# Substitutions in a minibinder against a restriction-modification specificity protein

The target was a bacterial protein containing a DNA specificity domain, of the kind restriction-modification systems use to recognize their sites. Its binding surface was largely helical, with flanking loops, and mixed aromatic and aliphatic side chains with charged ones.

Target sequence: MRDSDSKEILKYVEIGDVTRYGLITKFITGTIDELPTRGEYRIAEGDILMAINNSSRGTVVMTPKEFDGAICTSGFYVIRPKNADEGHLLWYTLRSEVCRKQIYYLAQTASQPELKKDGWETYFKIPFPVGKNRSQAIKESIAFQAHLSALLNADNYRWSL

Starting binder, 93 residues: MKTPKERLKSLYKKIMKIAKKTGLGSKKSLKEMKKSFKRALKLVEKGKDEEALKKAMKELLDKLDDLHYKRQNARLFGPGYELDEDFNVVKRK

Structure prediction before any mutation:
């Protein structure tokens, strides 16, 4: 990050700050020097954050507007979709059992040096649905996220988690 | 101000409504949610504080996610499909 960013107050999100269904429920704030990480990427609204540690939960987050410009831990693999529909497709597909099994397998081999970022890009296979299944996946992702967000924002349930 | 038990009951009612609207309203799915509610209620009755409420809310929300996750996987691949050794979706023989 440039020196011009040193006084900006940033939100910082870790793996433990998100629910298994991809809702951010806590975060810390600070300048880049105060936060526990350096050189991490800024995330934007709509970015897909995929937890790549050895967690069997396979947490996937679609970055909400409130976290546009935040920082996340290097424990997330960040994908910037070309548009909102692609983002929803990614969120829906990456949560699948097929993708969770791959995350579990690849995370178990984390002690092998060649399976960091390059391993994910080489060996991780995303079986995207096609045709009407693609349209249905996008529609379901939009609906679930909207209903879940409305539910959890009511009475501040989101931040009580 | 609502008690933790009252907050949990309110959350459960909202979850049940959403489950019906999102295709999780099958008799089996609603029964599983009711069982999860009974477990969550025991957590709140035992602790009666905000930490107990947090655990109880987590119980309910994790069950909702489990049910959605199962439906999601069933729709992605459907009955009669499986994965081959290379993670391709193929028709079950």
């Amino acid at each position: 990050m440039r020196d011009s960013d040193s006084k900006e107050i940033l939100k910082y999100v870790e793996i433990g700050d998100v629910t298994r269904y991809g809702l951010i429920t806590k975060f810390i704030t600070g300048t880049i020097d105060e936060l526990p990480t350096r050189g991490e990427y800024r995330i934007a609204e709509g970015d897909i954050l995929m937890a790549i540690n050895n967690s069997s939960r396979g947490t996937v987050v679609m970055t909400p507007k409130e976290f546009d410009g935040a920082i996340c831990t290097s424990g997330f693999y960040v994908i910037r979709p070309k548009n909102a529909d692609e983002g929803h497709l990614l969120w829906y597909t990456l949560r699948s059992e097929v993708c969770r099994k791959q995350i579990y397998y690849l995370a178990q081999t984390a002690s092998q040096p060649e399976l960091k970022k390059d391993g994910w890009e080489t060996y991780f296979k995303i079986p995207f649905p096609v045709g009407k299944n693609r349209s249905q996946a996008i529609k379901e992702s939009i609906a679930f996220q909207a209903h879940l967000s409305a539910l959890l924002n009511a009475d501040n349930y989101r931040w009580s988690l | 101000m609502k008690t933790p038990k009252e907050r949990l009951k309110s959350l459960y009612k909202k979850i049940m409504k959403i489950a019906k609207k999102t295709g999780l309203g099958s008799k089996k799915s609603l029964k599983e949610m009711k069982k999860s509610f009974k477990r969550a209620l025991k957590l709140v009755e035992k602790g009666k504080d905000e930490e107990a409420l947090k655990k109880a809310m987590k119980e309910l929300l994790d069950k909702l996610d489990d049910l959605h996750y199962k439906r999601q996987n069933a729709r992605l691949f459907g009955p009669g499909y499986e994965l081959d050794e290379d993670f391709n979706v193929v028709k079950r023989k």

The binder met this surface mainly through its first and third helices. All structures and binding outcomes here were predicted, not measured. Each candidate was built from, and compared with, the best design so far, called the reference. Substitutions always refer to the binder.

## M57K + L61I

In the third helix, M57 lay against target Y157, S160 and L161, and L61 against target Y21, L152 and L161. Modelling suggested that the pair greatly enhanced recognition, and both were carried forward. K57 made no steady contact, while I61 touched target Y21 and L151, and binder D62 gained a hydrogen bond to target Y21. Branched isoleucine may have seated the helix better, although neither substitution was isolated.

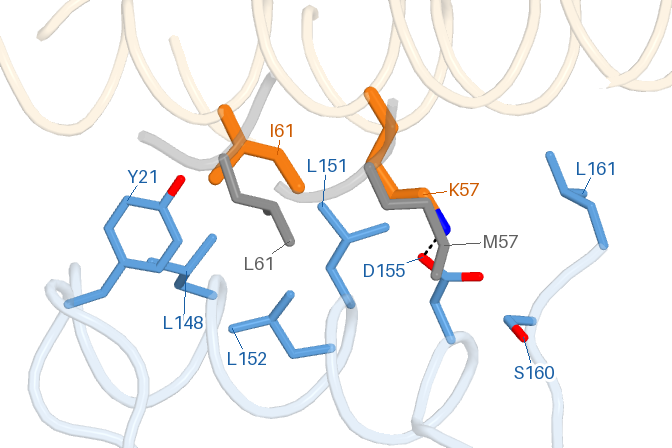
L61I and M57K near target Y21, L151, L152 and L161, with old side chains gray, new ones orange and target residues blue. Here and below, any dashes link polar atoms that lie close in one sampled model; the text follows the consensus of the predictions, so the two can differ.

## K21M + D62G

Binder K21, in the first helix, touched target H147; D62 formed a salt bridge with target R20 besides its bond to target Y21. When modelled, the pair appeared to impair binding severely. No reliable placement emerged. Glycine removes the carboxylate and destabilizes helices, either of which could have contributed.

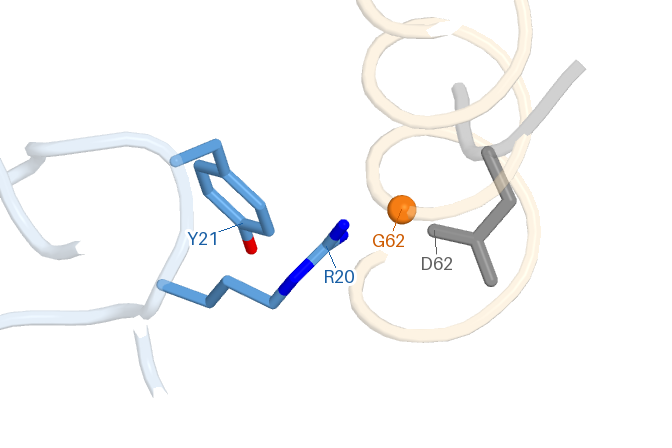
D62G beside target R20 and Y21.

## K14R + T22Q

On the first helix, K14 rested on target L151, and T22 on target A143 and H147. With both replaced, the binder fell far below the reference in predicted binding. R14 kept its contact, but Q22 only grazed the target and the binder shifted, suggesting that glutamine fitted less well than compact threonine.

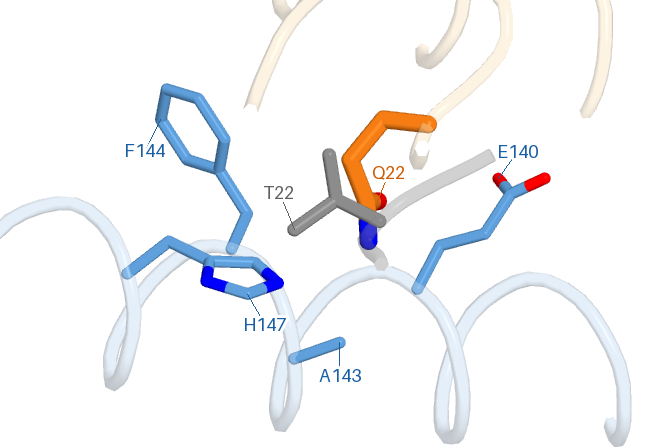
T22Q near target E140, A143, F144 and H147.

## R71Y + R75N

Both third-helix arginines formed salt bridges with target E140 and contacted target Y92; R75 also hydrogen-bonded to target N133. This variant was predicted to engage the target far less strongly. Its position was uncertain, plausibly because neither replacement could pair with the glutamate's charge.

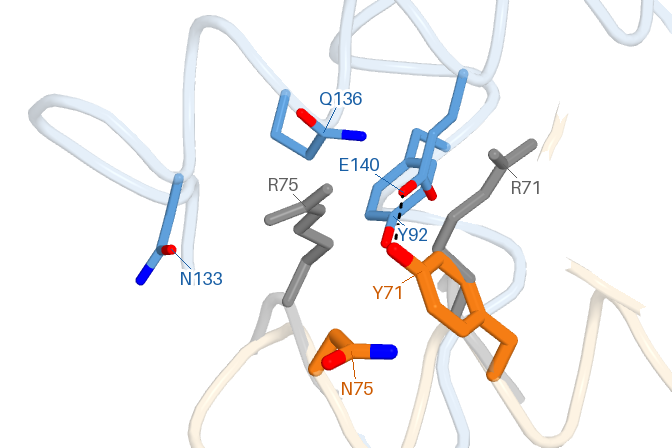
R71Y and R75N near target Y92, N133, Q136 and E140.

## K54R + R75K

K54 had no steady contact, whereas R75 reached target Y92, N133, Q136 and E140. These charge-preserving substitutions were expected to hurt binding badly. The model found no dependable arrangement. Charge alone may be insufficient at 75, since lysine lacks arginine's broad hydrogen-bonding group.

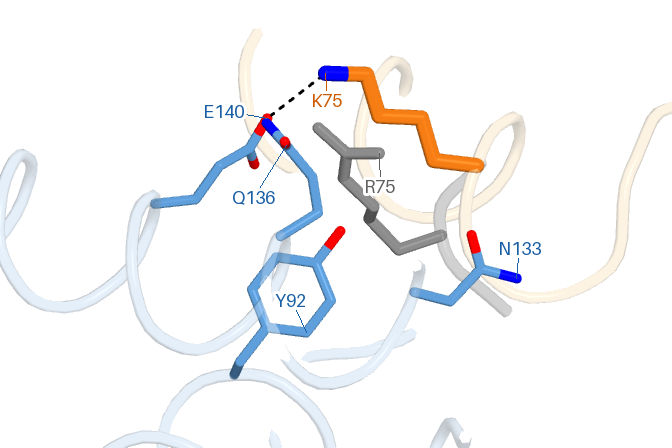
R75K near target Y92, N133, Q136 and E140.

## E50I + D66A

In the third helix, E50 made no lasting contact, while D66 bridged to target R20 and R57. In the prediction, the pair seemed to hurt binding considerably. Neither new residue held the target, making the lost salt bridges the likelier cause.

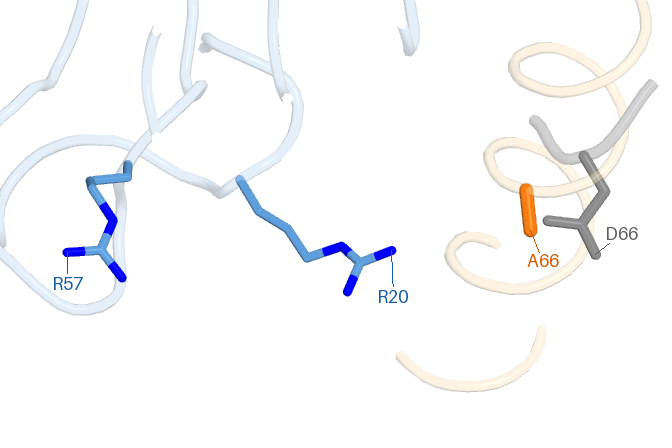
D66A beside target R20 and R57.

## D65E + H68F

Further along that helix, D65 touched target Y21 and paired with target R57 and R95; H68 lay against target Y92, E140 and F144. The model suggested that these substitutions sharply hindered recognition. No convincing complex formed. A longer acid or a larger, nonpolar ring may have disturbed the middle of the interface.

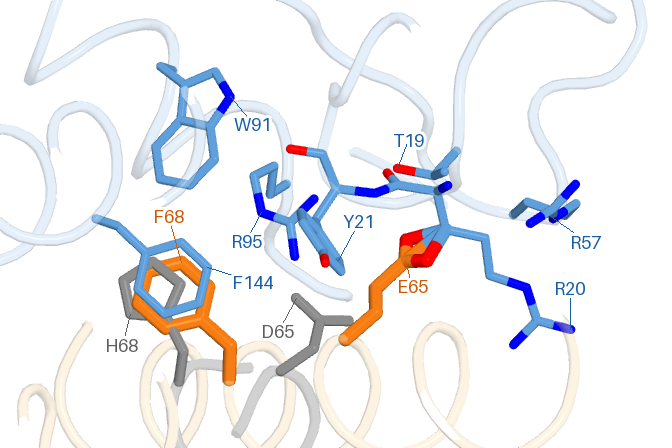
D65E and H68F near target Y21, R57, R95 and F144.

## Y69R + L83V

Y69 touched target R57 and hydrogen-bonded to the backbone of target E97, while L83, on a strand, had no steady contact. The modelled pair appeared to enhance binding, and both joined the reference. R69 hydrogen-bonded to the backbones of target R20, G58 and R95, and binder L11, L53 and A56 gained contact with target W159. V83 stayed clear of the target, so the backbone bonds probably mattered most, outweighing repulsion from nearby target R20, R95 and R100.

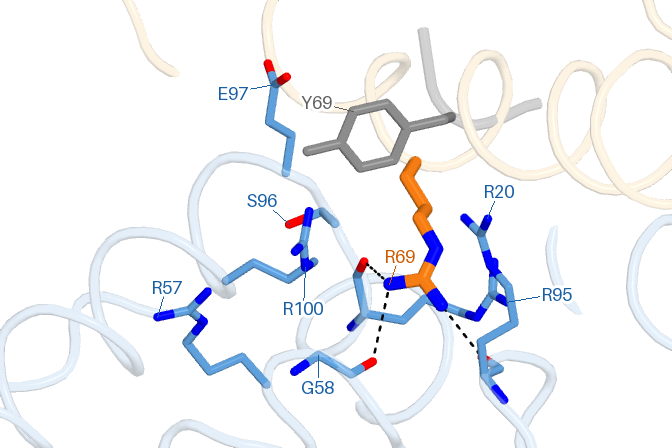
Y69R among target R20, G58, R95, E97 and R100.

## I18V + N73R

First-helix I18 contacted target H147 and L151; third-helix N73 only brushed target E97 and V98. With these substitutions in place, the binder underperformed the reference in the model. V18 no longer reached target L151, and R73 found no steady partner. Hydrophobic contact was apparently surrendered without compensation.

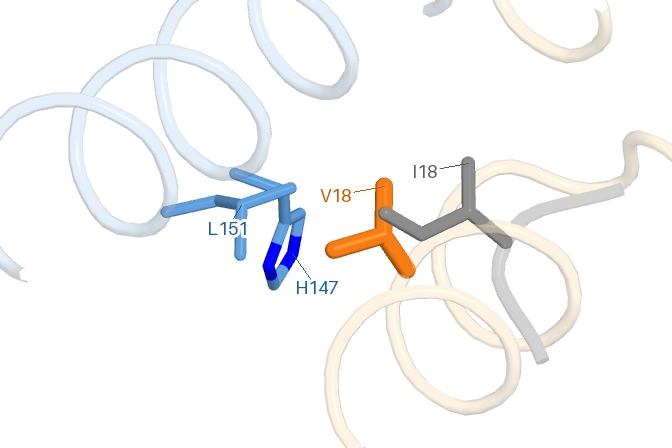
I18V beside target H147 and L151.

## N73S + L76F

At the end of the third helix, N73 again only skimmed the target, and L76 touched target P127. This variant was predicted to engage the target more strongly, and both substitutions were retained. S73 settled against target E97 and V98, hydrogen-bonding to the latter's backbone, while F76 covered target P127, F128 and P129. A small hydroxyl-bearing residue probably allowed close approach, and an aromatic ring suits proline-rich surfaces.

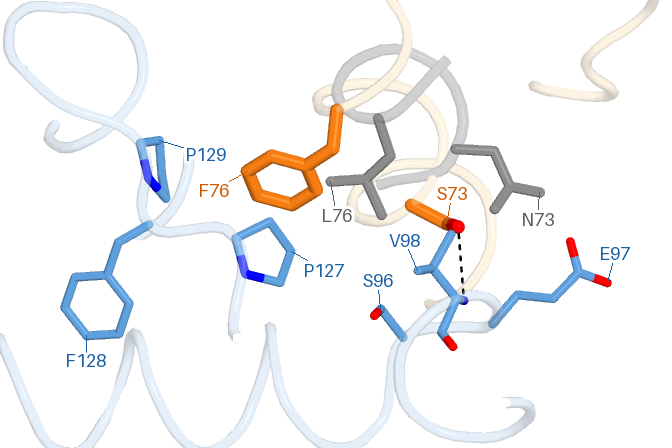
N73S and L76F near target E97, V98, P127, F128 and P129.

## L64Y + R71H

Third-helix L64 rested on target F144, and R71 bonded to target Y92 and E140. Together, the replacements were expected to hurt binding greatly. Y64 added contact with target L151, but H71 held nothing steadily and the binder moved. Histidine, shorter and mostly neutral, probably could not replace the salt bridge.

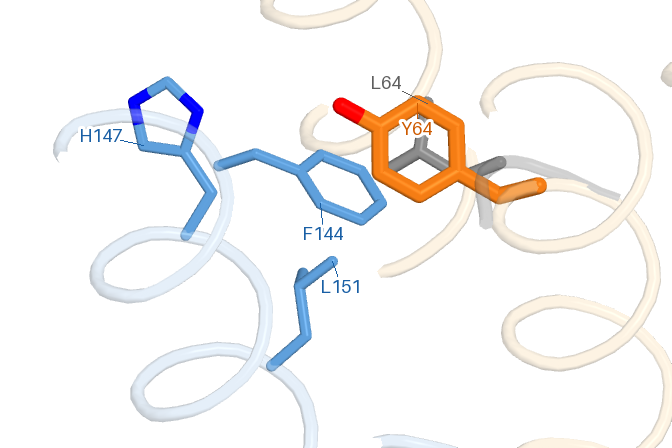
L64Y near target F144, H147 and L151.

## D65E + F76Y

D65 now paired with target R20 and R95 and touched target Y21 and F144; F76 covered target P127 to P129. This combination seemed to hurt predicted binding markedly. Yet E65 kept both salt bridges, and Y76 added hydrogen bonds to target T93 and P127. Binder H68 lost target Y92, but the contacts did not explain so large a decline.

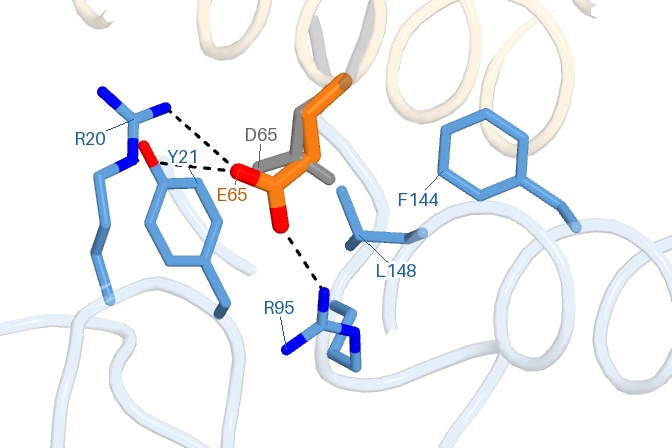
D65E near target R20, Y21, R95, F144 and L148.

## K57G + L64A

Binder K57 had by now come to hydrogen-bond to target Y21 and lie along target W159 and L161, while L64 touched target F144. Modelling suggested that the pair severely hindered recognition. The binder could not be placed reliably, perhaps because both truncations removed packing surface and glycine loosened the helix.

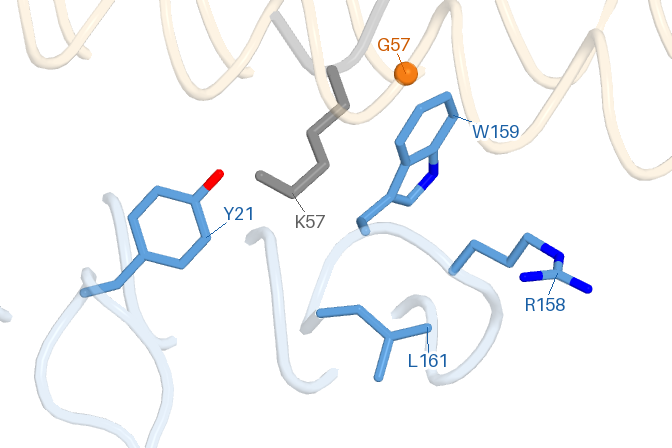
K57G, laid onto the earlier design's pose, near target Y21, W159 and L161.

## R71L + S73V

R71 bonded to target Y92 and E140, and S73 to the backbone of target V98. As modelled, the substitutions appeared to impair binding greatly. The binder shifted, L71 had no steady contact, and V73 merely touched target V98. Both positions probably needed polar groups that these side chains lack.

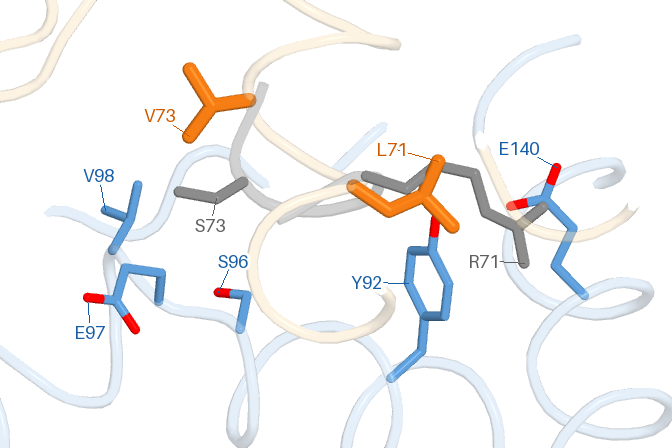
R71L and S73V near target Y92, E97, V98 and E140.

## L53F + D65E

Third-helix L53 lay on target Y157 and W159, and D65 bridged target R20 and R95. With this pair in place, the binder trailed the reference in predicted binding. F53 kept the same partners; E65 kept its salt bridges but exchanged target F144 for L148, and binder H68 again lost target Y92. All three candidates containing D65E fared worse, suggesting that its extra methylene unsettled neighbouring residues, though it was never tested alone.

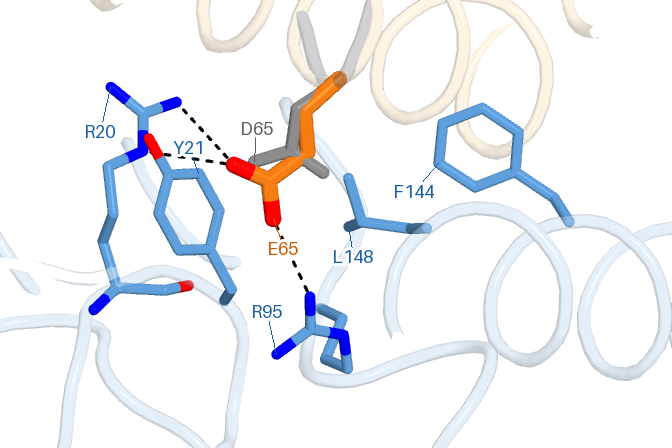
D65E beside target R20, R95, F144 and L148.

## K70A + R75E

Third-helix K70 touched target E97, while R75 lay along target P129, N133 and A137 and paired with target E140. The variant engaged the target far less strongly in the prediction. Both positions lost contact and the binder shifted, consistent with repulsion between E75 and target E140.

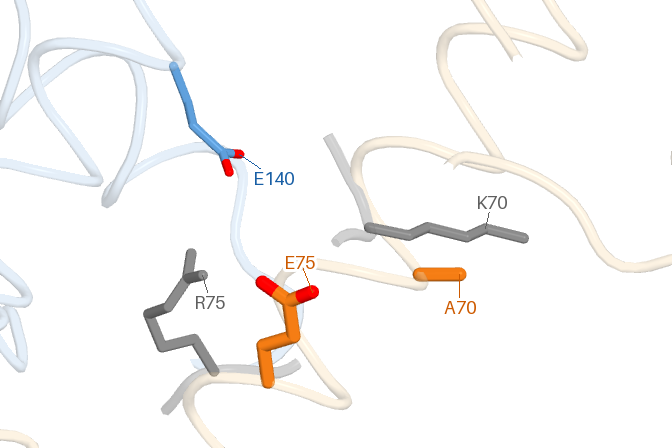
K70A and R75E with target E140, the old binder laid onto the new pose.

## L53A + F76L

L53 and F76 held opposite ends of the interface, at target Y157 and W159 and at target P127 to P129. Replacing them was predicted to hurt binding substantially. A53 lost contact, and in the shifted complex L76 touched target Y92, T93 and P129 but not P127 or F128. Smaller side chains probably weakened both anchors.

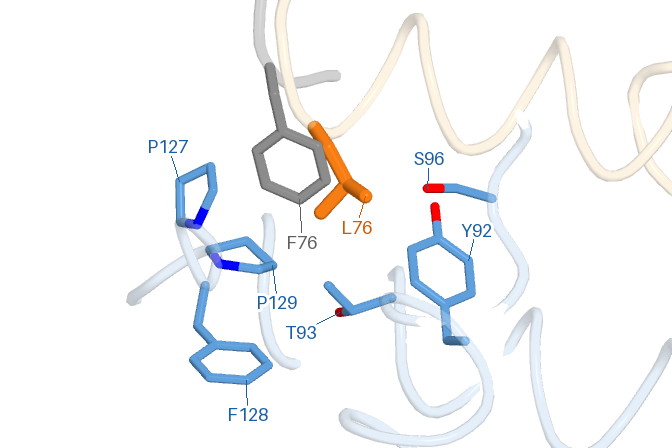
F76L near target Y92, T93, P127, F128 and P129.

## R7K + R75V

First-helix R7 paired with target D155 and lay against target Y157 and W159; R75 bridged to target E140. The pair seemed very damaging to modelled binding. K7 made no steady contact and V75 only grazed target Y92, suggesting that arginine's reach mattered at one or both positions.

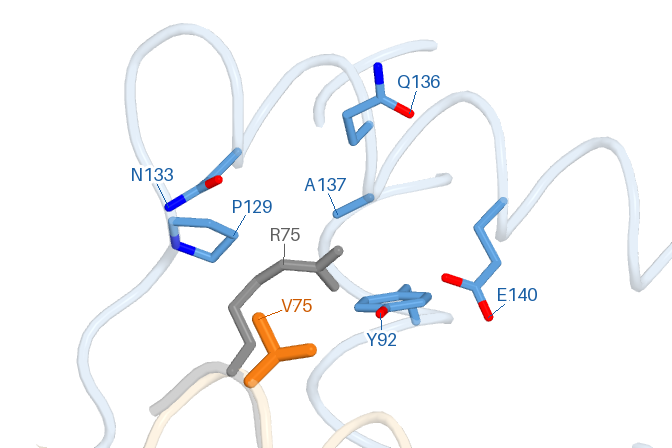
R75V near target Y92, P129, N133 and E140.

## The final design

The best design was the N73S + L76F candidate, which also carried M57K, L61I, Y69R and L83V. It was predicted to bind far better than the starting binder, with a confidently modelled interface.

Final sequence: MKTPKERLKSLYKKIMKIAKKTGLGSKKSLKEMKKSFKRALKLVEKGKDEEALKKAKKELIDKLDDLHRKRQSARFFGPGYEVDEDFNVVKRK

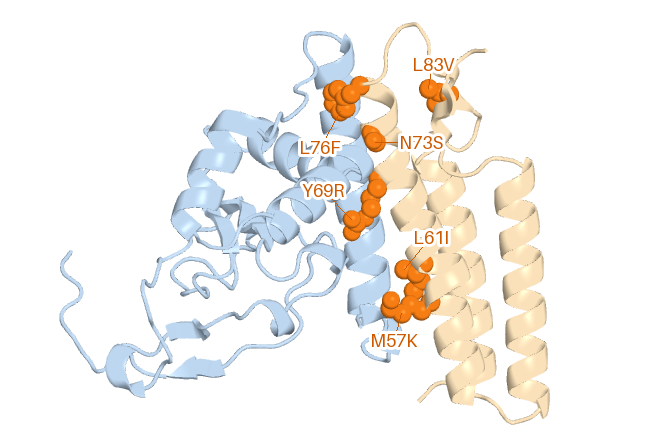
The final complex, with the target pale blue, the binder pale orange and side chains differing from the start as orange spheres.

## What the target wants from a binder

Because substitutions came in pairs, preferences at single positions remain inferences. The predictions favored a third helix that matched the target's charges: aspartates at binder 62, 65 and 66 facing target R20 and R95, and arginines at 71 and 75 facing target E140. They also favored arginine at 69 for bonding to the target backbone, serine at 73 beside target V98, and arginine at 7 beside target D155.

For packing, they favored phenylalanine at binder 76 on target P127 to P129; L64 and H68 on target F144; L53, K57 and I61 around target W159 and Y21; and I18 on target H147 and L151.

The predictions disfavored glycine in the third helix, shortened hydrophobic anchors, and replacement of the arginines at 71 and 75. Even conservative changes, such as glutamate at 65, lysine at 75 or tyrosine at 76, appeared only in poorer candidates, so side-chain length and shape seemed to matter alongside charge.